The binding site on this STAS/SEC14 domain-containing protein from Archangiaceae poses a problem of mixed chemistry. Its helices present greasy side chains right beside charged and polar ones, so a nanobody has to cover the former without leaving the latter buried and unpaired. Every structure here is computed, and each change in binding is a model's judgment of the interface, with nothing measured.

The target sequence is: MTIQREWKFGTHTAHFEQPDILWVKIHGETTLQDAIALSELYGELGNKHPYFVVTDLTDATSVETEAREHVSKSINPGWFLGSVYIGAGFVQKAVAKSLAFVHAMTGKLTFDMHFVATEPEARELIARERAQLSTRVA

The starting nanobody is: QVQLVESGGGLVQPGRSLRLSCAASGYTISISGMAWYRQAPGKQRELVAYIITASDTEQADSVKGRFTISRDNGKNTVYLQMNSLKPEDTAVYYCNVILFDYWGQGTQVTVSS

Predicted structure:
């Protein structure tokens, strides 16, 4: 079997960093087709092992309404240990928080969501989350 | 059928206050985020404020300290309290359901001496 660690979909990219970080870079508009591809990738990885997802929105512009609707219905929060957004603008933060709240209201949200300005900050957050997870009583 | 109906706009002098209301039907506003946008003549529509919960709100830098977003879940209504109004706040104000891109018809706010 070939282990795939990098993906491209539309103008966007992703790569997986062992043992448990998916790095997603959004560039430009996210279409429905992009959201479907990303949701499928999230599931392929998350069905094997939960992971941290880091989404870099620094170069992102807009998200189609149908793409937002797809994400709201297709994401399984059990796939994620945590979610970090880099460089989210005002509108993007509003969208991300709205999605998280809908999942929380339905009892699906099982991970924390964070907003940071830089990749080093994202790594610091993940390091803290890993330390907390390793100290939890089973 | 989702409908959002804004009201409370008007003509006011600088330094005065207005309270906008957005009454929703066909959608329960407490289940997701709600927002106010505005569009001034010749400009692109911009996000002014959003509310996720009573304790999770944020306003654009240009209106911070002057505008407050709130909601009354019992009345299924979102509010925008606009204090210390300036001429640059002149715009059509729109209510919005963030995730599903539902929009109201807008209400005009004009700040002029």
């Amino acid at each position: 079997m070939t282990i795939q660690r990098e993906w491209k979909f539309g103008t966007h990219t992703a790569h997986f960093e062992q043992p448990d970080i998916l790095w997603v870079k959004i560039h430009g508009e996210t279409t429905l087709q992009d959201a479907i591809a990303l949701s499928e990738l999230y599931g392929e990885l998350g069905n094997k092992h939960p992971y941290f997802v880091v989404t870099d929105l620094t170069d992102a512009t807009s998200v189609e309404t149908e793409a937002r609707e797809h994400v709201s219905k297709s994401i399984n929060p059990g796939w994620f240990l945590g979610s970090v957004y880099i460089g989210a603008g005002f509108v993007q933060k509003a969208v991300a928080k709205s999605l998280a709240f809908v999942h929380a209201m339905t009892g699906k949200l099982t991970f924390d969501m964070h907003f940071v300005a830089t990749e080093p900050e994202a790594r610091e957050l993940i390091a803290r989350e890993r330390a907390q997870l390793s100290t939890r009583v089973a | 059928q989702v409908q959002l109906v804004e009201s409370g706009g008007g003509l006011v002098q600088p330094g005065r206050s207005l309270r906008l209301s957005c009454a929703a039907s066909g959608y329960t506003i407490s289940i997701s985020g709600m927002a106010w946008y505005r569009q001034a003549p010749g400009k692109q529509r911009e996000l002014v404020a959003y509310i996720i919960t009573a304790s999770d709100t944020e306003q654009a830098d240009s209106v911070k300290g002057r505008f407050t977003i709130s909601r009354d879940n019992g009345k299924n209504t979102v509010y925008l309290q606009m204090n210390s109004l300036k001429p640059e706040d002149t715009a059509v104000y729109y209510c919005n359901v963030i995730l599903f891109d539902y929009w109201g018809q807008g209400t005009q706010v004009t700040v002029s001496s």

Residues are numbered sequentially along each chain, without an antibody numbering scheme. In the starting pose, the binder's CDR2 lies against target F90, A94, K97 and F101, with framework residues L47 and A60 helping to cover F90. CDR3 reaches from target V95, S98 and L99 across to T65, R68 and E69. A script chooses the substitutions, and each round builds on the current lead, initially the starting nanobody.

Round 1 combines I31→S, S32→E and L99→I. In CDR1, I31 and S32 only graze target F101 and V102, with I31 also brushing M105. In CDR3, L99 packs against target S98, L99 and V102. Versus the starting design, this variant is probably the stronger binder, and it becomes the current lead with all three substitutions. S31 settles against target M105, E32 stays peripheral, and I99 keeps target S98 and L99 while releasing V102. Binder D101 also gains a salt bridge to target R68. A subtly reseated CDR3 could explain the gain, but no single substitution can take the credit yet.

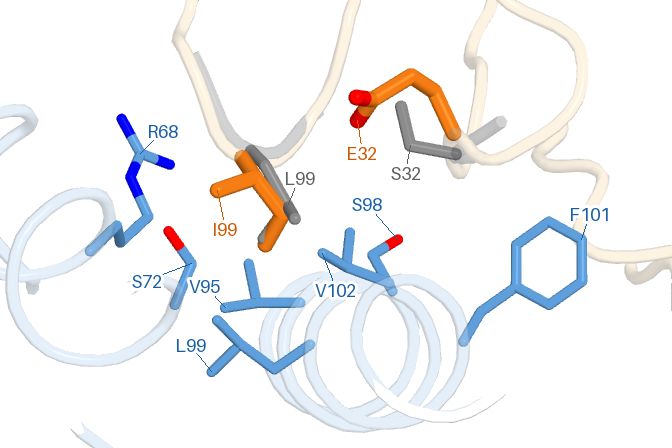
L99→I and S32→E near target R68, S98, L99, F101 and V102, with old side chains gray, new ones orange and target residues blue. Each close-up shows one of several predicted models, with close polar atoms joined by dashes; the text follows the consensus of the predictions, so the two can differ.

Round 2 makes S30→K, S31→M and Y50→N. S30 skims target F101 and S31 rests on M105, while Y50 in CDR2 packs against F90, A94 and K97 and hydrogen-bonds to K97. With the current lead as the baseline, the combination lowers predicted affinity and is dropped. K30 and M31 keep their predecessors' contacts, but N50 reaches only target A94. The missing aromatic ring is the likeliest cause, though the CDR1 changes may contribute.

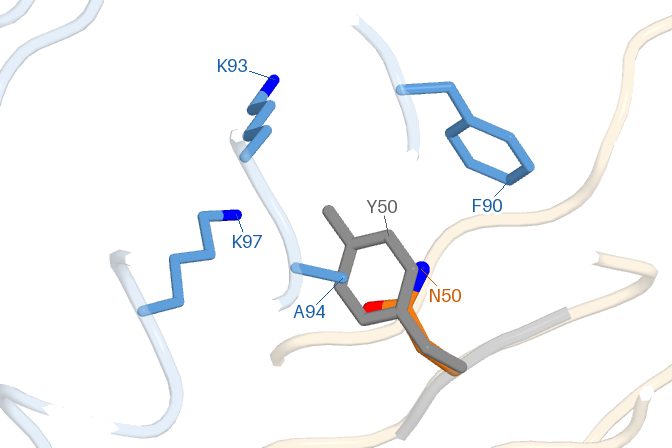
Y50→N beside target F90, K93, A94 and K97.

Round 3 tests Q59→Y, at a CDR2 residue that only brushes target F90. When it is applied, binding should persist essentially unchanged, so the lead stays. The tyrosine comes no more into contact than the glutamine did. Neighboring binder E58 loses its packing on target F90 and its salt bridge to K93, which suggests that neither is essential.

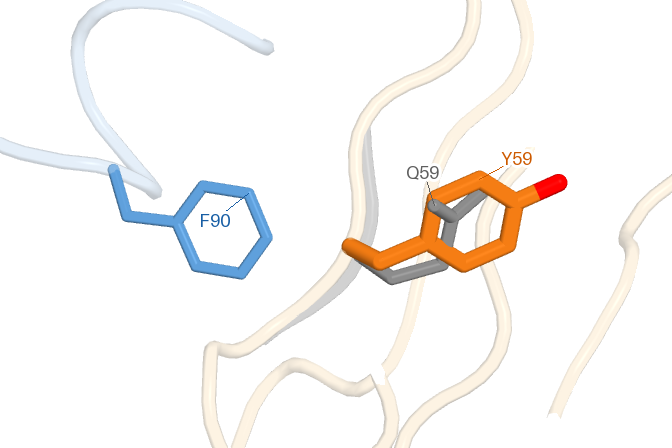
Q59→Y near target F90.

Round 4 brings together Y50→R, I52→L and I99→L. Y50 covers target F90, A94 and K97, I52 in CDR2 lies on K97, S98 and F101, and I99 touches S98 and L99. Per the model, binding moves sharply downward, and the variant is discarded. No reliable pose emerges, so there are no new contacts to read. Arginine would put a positive charge beside target K97, a plausible but unproven source of trouble.

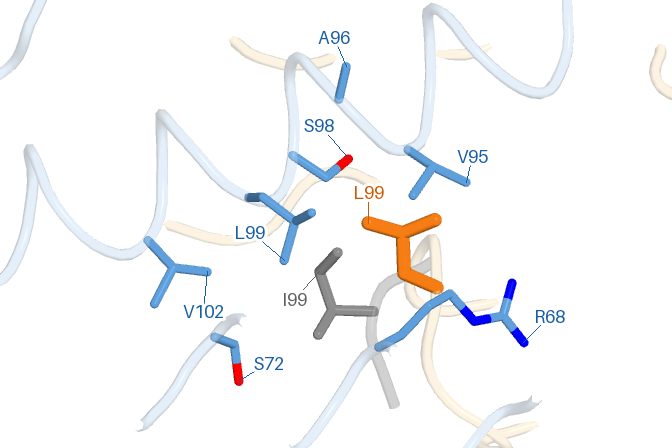
I99→L near target R68, V95, S98, L99 and V102, with the variant laid onto the earlier design's pose.

Round 5 makes Y50→E alone, putting an acid in place of the ring that lies on target F90 and A94 and bonds to K97. Versus the current lead, this is probably a much weaker binder, and it goes no further. E50 touches only A94 and forms no salt bridge with K97. Binder E58 switches from target K93 to K97, and D101 loses target R68. A nearby lysine is apparently not enough to justify an acid where the surface calls for nonpolar cover.

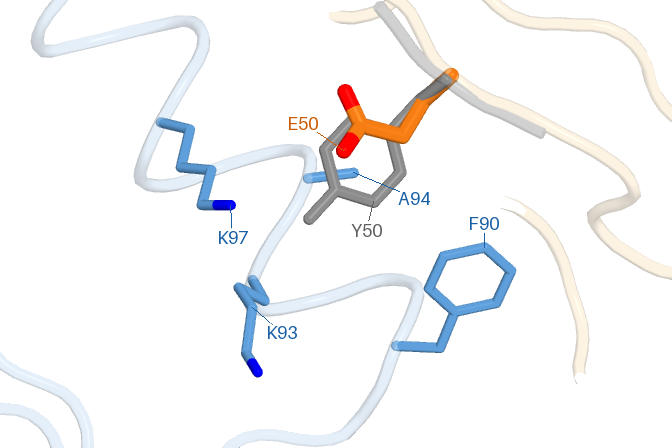
Y50→E among target F90, K93, A94 and K97.

Round 6 combines S31→A, I98→N and D101→S. S31 contacts target M105. In CDR3, I98 packs on target A94, V95 and S98, while D101 hydrogen-bonds to T65 and pairs with R68. Against the current lead, the set lowers modelled affinity and is not kept. A31 still meets M105. N98 hydrogen-bonds to target S98 and, through a backbone contact, to R68, but leaves A94 and V95. S101 retains only packing on T65, and binder E58 loses target K93. The hydrogen bonds at position 98 seem insufficient to repay the combined losses.

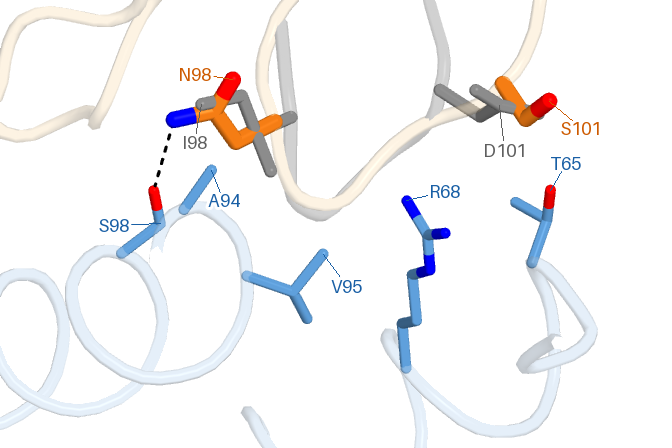
I98→N and D101→S with target T65, R68, A94, V95 and S98.

Round 7 introduces G33→E, I52→L and F100→S. G33 in CDR1 is at the fringe of target S98 and F101, I52 packs on K97, S98 and F101, and F100 in CDR3 lies against E69. With these applied, binding should weaken, so the lead is retained. E33 now packs on S98 and F101, and binder I99 reaches target E69. However, L52 loses F101, S100 hardly reaches T65 or E69, and Y50 loses its hydrogen bond to K97. The cost may be spread over several positions.

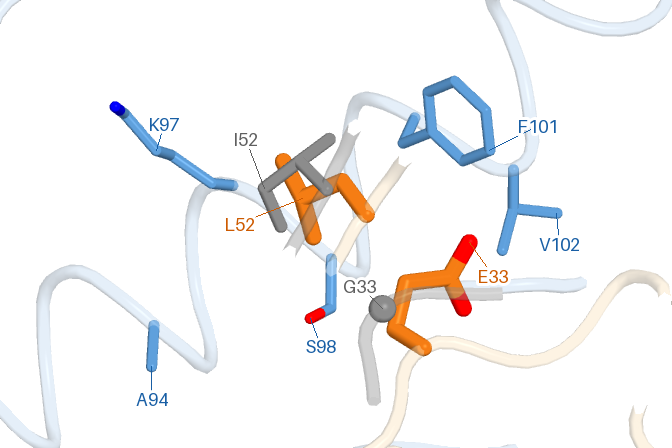
I52→L and G33→E near target A94, K97, S98, F101 and V102.

Round 8 makes F100→L, changing only the ring that rests on target E69. Per the model, binding moves neither up nor down, and the lead keeps phenylalanine. Leucine packs on E69 as well. Aromaticity itself seems to add little here, and neither side chain offers the carboxylate a polar partner.

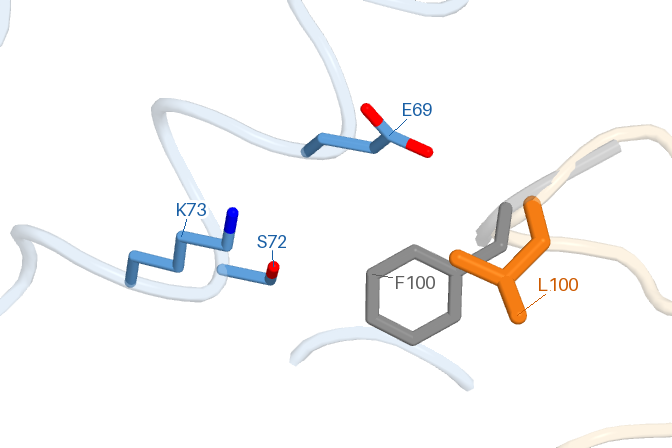
F100→L beside target E69, S72 and K73.

Round 9 tries Y50→A, I52→F and I99→W. The outgoing residues cover target F90, A94 and K97 (Y50), K97, S98 and F101 (I52), and S98 and L99 (I99). Versus the current lead, the variant is probably a far weaker binder and is set aside. F52 adds A94, and W99 spreads over target R68, V71, S72, V95 and L99, with backbone hydrogen bonds involving R68 and S98. Yet A50 scarcely reaches A94, and binder D101 loses its packing on T65 and its bridge to R68. Extra bulk elsewhere apparently cannot replace the tyrosine, and it may displace CDR3.

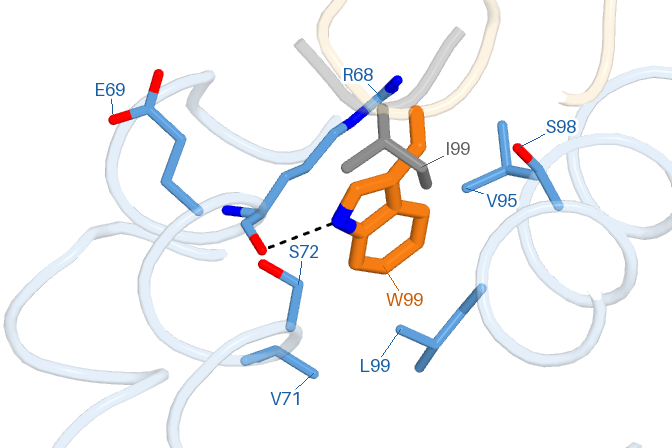
I99→W among target R68, E69, V71, S72, V95, S98 and L99.

Round 10 makes S30→G, at a CDR1 position that just skims target F101. Relative to the current lead, it keeps predicted affinity at baseline and is not adopted. Glycine remains just as peripheral. Binder E58 again loses its bridge to target K93 without evident cost.

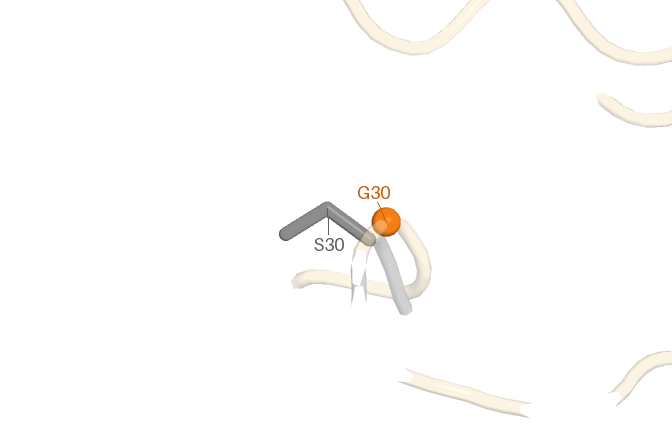
S30→G, with no target residue close enough to be drawn.

Round 11 tests F100→H, replacing the phenyl ring that packs on target E69. When it is applied, binding should strengthen, and this variant becomes the current lead. Histidine preserves the packing and adds a hydrogen bond to E69, while binder I99 also comes to rest on that glutamate. Since leucine merely matched phenylalanine, the gain probably comes from a ring that can both lie against the acid and donate a hydrogen bond to it.

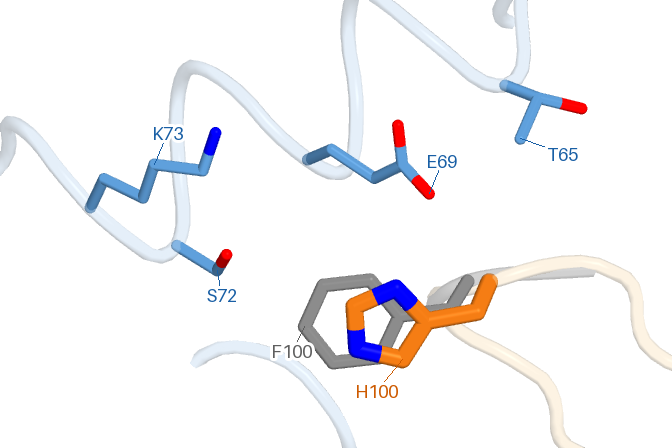
F100→H near target T65, E69, S72 and K73.

Round 12 combines S31→G, Y50→G and D56→N. S31 touches target M105, Y50 spans F90, A94 and K97, and D56 in CDR2 forms a salt bridge with K97. Per the model, binding falls steeply, and the lead stands. The variant has no trustworthy pose. Removing the tyrosine and neutralizing the aspartate together would strip K97 of key partners, though the individual effects cannot be separated.

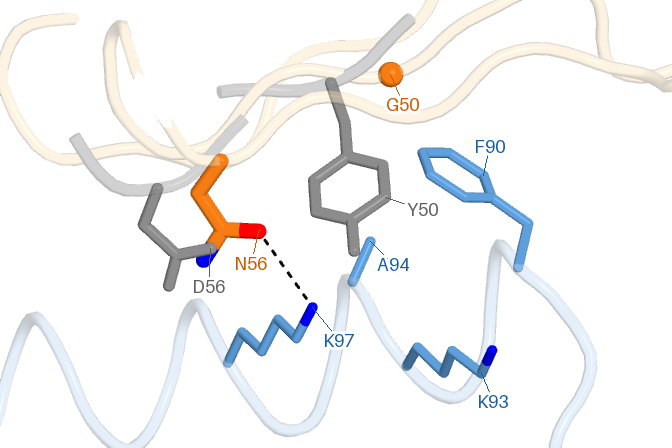
Y50→G and D56→N near target F90, K93, A94 and K97.

Round 13 makes S31→N, Y50→S and I99→L. S31 and Y50 sit as before, on target M105 and across F90, A94 and K97, while I99 now packs on target R68, E69, S98 and L99. Versus the current lead, this is probably the weaker binder, and it is dropped. N31 keeps M105, but S50 only grazes F90 and A94, and the new leucine loses R68 and E69. Thinner packing in both CDR2 and CDR3 could account for the decline.

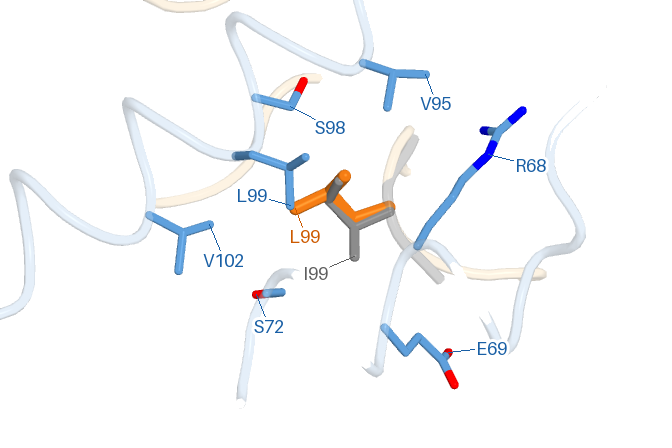
I99→L with target R68, E69, S72, V95, S98, L99 and V102.

Round 14 tests D101→N, at the aspartate that bonds to target T65 and pairs with R68. With the current lead as the baseline, modelled affinity stays about level, so aspartate remains. Asparagine gives up the salt bridge but keeps the packing and hydrogen bond with T65. The charge therefore looks dispensable, which also makes the new salt bridge a doubtful explanation for round 1.

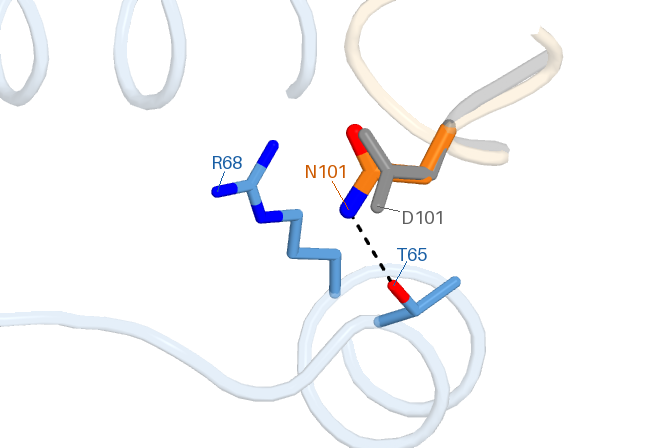
D101→N beside target T65 and R68.

Round 15 makes Y50→Q alone, exchanging the ring on target F90, A94 and K97 for a neutral amide. With this change, binding should weaken, and the lead keeps its tyrosine. Q50 touches only A94, and binder I52 slips off target S98. Glutamine's predicted penalty is milder than glutamate's, suggesting that losing the ring is costly in itself and that a negative charge adds to the cost.

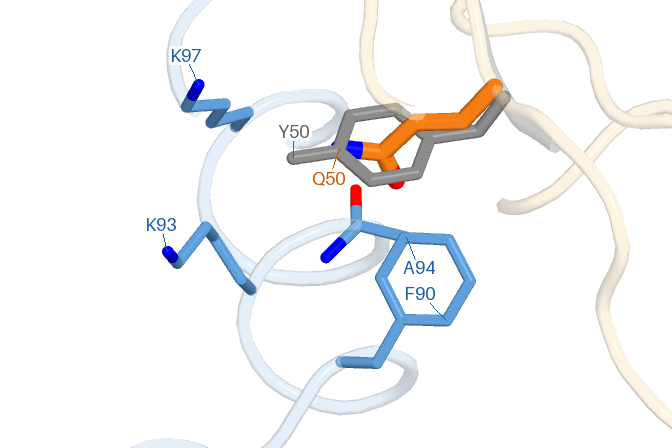
Y50→Q among target F90, K93, A94 and K97.

Round 16 isolates I99→L, restoring the starting residue where isoleucine contacts target R68, E69, S98 and L99. Per the model, binding moves downward relative to the current lead, so isoleucine stays. Leucine regains target V102 but lets go of R68 and E69. The two side chains are isomers, so shape is the likely difference: branching closer to the backbone seems to help isoleucine touch both helices. This supports a role for L99→I in round 1, although the lead has since gained H100.

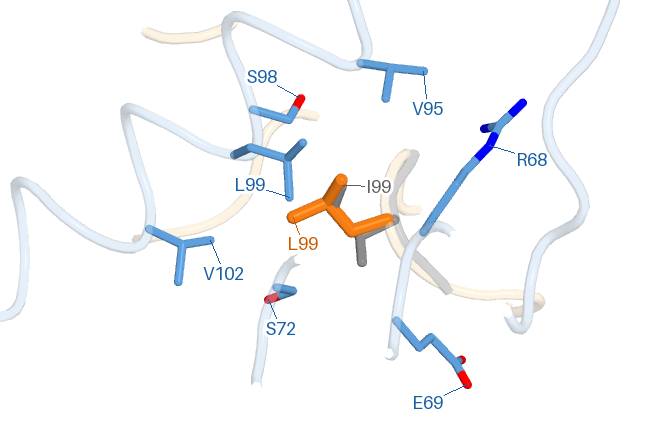
I99→L between target R68 and E69 and target S98, L99 and V102.

Round 17 combines S31→D, I98→L and I99→F. S31 meets target M105, I98 packs on A94, V95 and S98 with a backbone hydrogen bond to R68, and I99 bridges R68, E69, S98 and L99. Versus the current lead, the variant is probably a much weaker binder and is rejected. D31 keeps M105, L98 loses V95, and F99 trades E69 and S98 for S72. Binder G33 gains a backbone hydrogen bond to target S98, but H100 loses its hold on E69 and D101 stops packing on T65. The reshaped side chains appear to push CDR3 out of register.

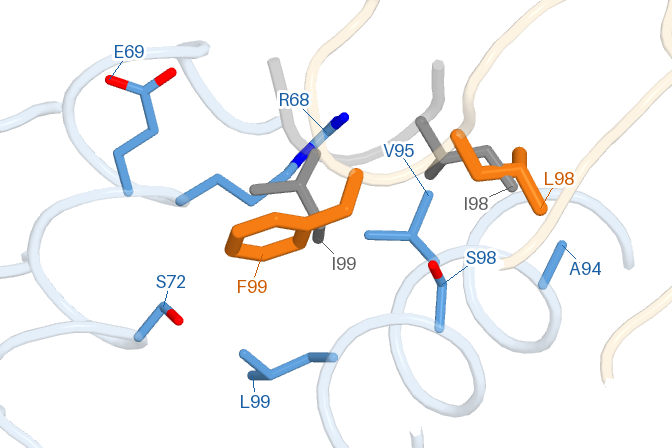
I99→F and I98→L near target R68, E69, A94, V95, S98 and L99.

Round 18 introduces S30→M, E58→T and I98→K. S30 brushes target F101 and M105, E58 packs on F90, and I98 covers A94, V95 and S98. Against the current lead, the set sharply lowers predicted affinity and is not carried forward. M30 stays marginal and T58 keeps F90, but K98 retains only the backbone hydrogen bond to target R68. Binder Y50 also loses its bond to K97, I52 leaves S98, and I99 leaves R68. Placing a charge at a nonpolar patch is the most plausible cause, though it is not tested alone.

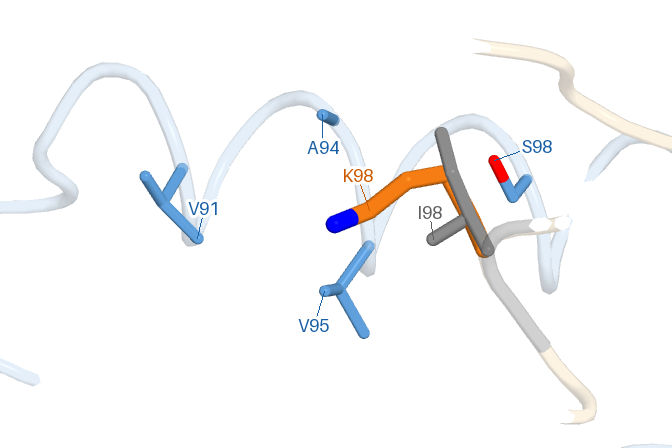
I98→K near target V91, A94, V95 and S98.

The best design overall is the lead from round 11, which carries I31→S, S32→E, L99→I and F100→H. It has a confidently modelled interface and is predicted to bind more strongly than the starting nanobody.

Its sequence is: QVQLVESGGGLVQPGRSLRLSCAASGYTISSEGMAWYRQAPGKQRELVAYIITASDTEQADSVKGRFTISRDNGKNTVYLQMNSLKPEDTAVYYCNVIIHDYWGQGTQVTVSS

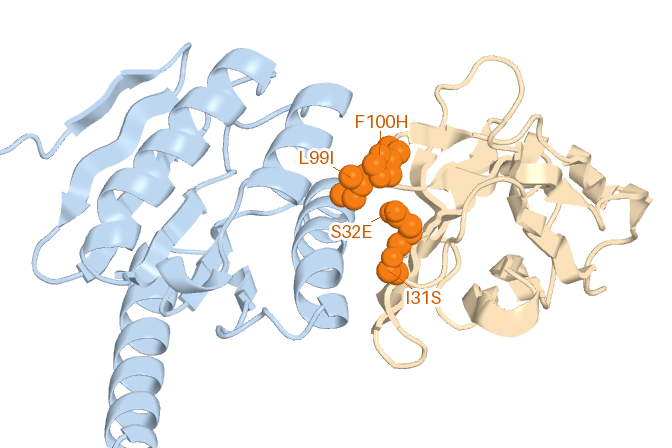
The whole final complex, with the target pale blue, the binder pale orange and the side chains that differ from the start as orange spheres.

For this target, the predictions favor tyrosine at binder position 50, covering target F90 and A94 while hydrogen-bonding to K97. In CDR3 they favor isoleucine at 99, spanning the helices, and histidine at 100, giving target E69 a polar partner. Isoleucines at 52 and 98, on the nonpolar surface around target F101 and V95, and an aspartate at 56, paired with K97, also look worth keeping, though they are changed only in combinations. Position 101 accepts either aspartate or asparagine, both of which hydrogen-bond to target T65. Peripheral positions 30 and 59 tolerate the single substitutions tried, and the salt bridges to target K93 and R68 appear optional. The predictions argue against small, amide or charged replacements for Y50 and against leucine at 99. More tentatively, they disfavor polar residues at 98 and bulky aromatics at 99, which can add local contacts while loosening the rest of CDR3.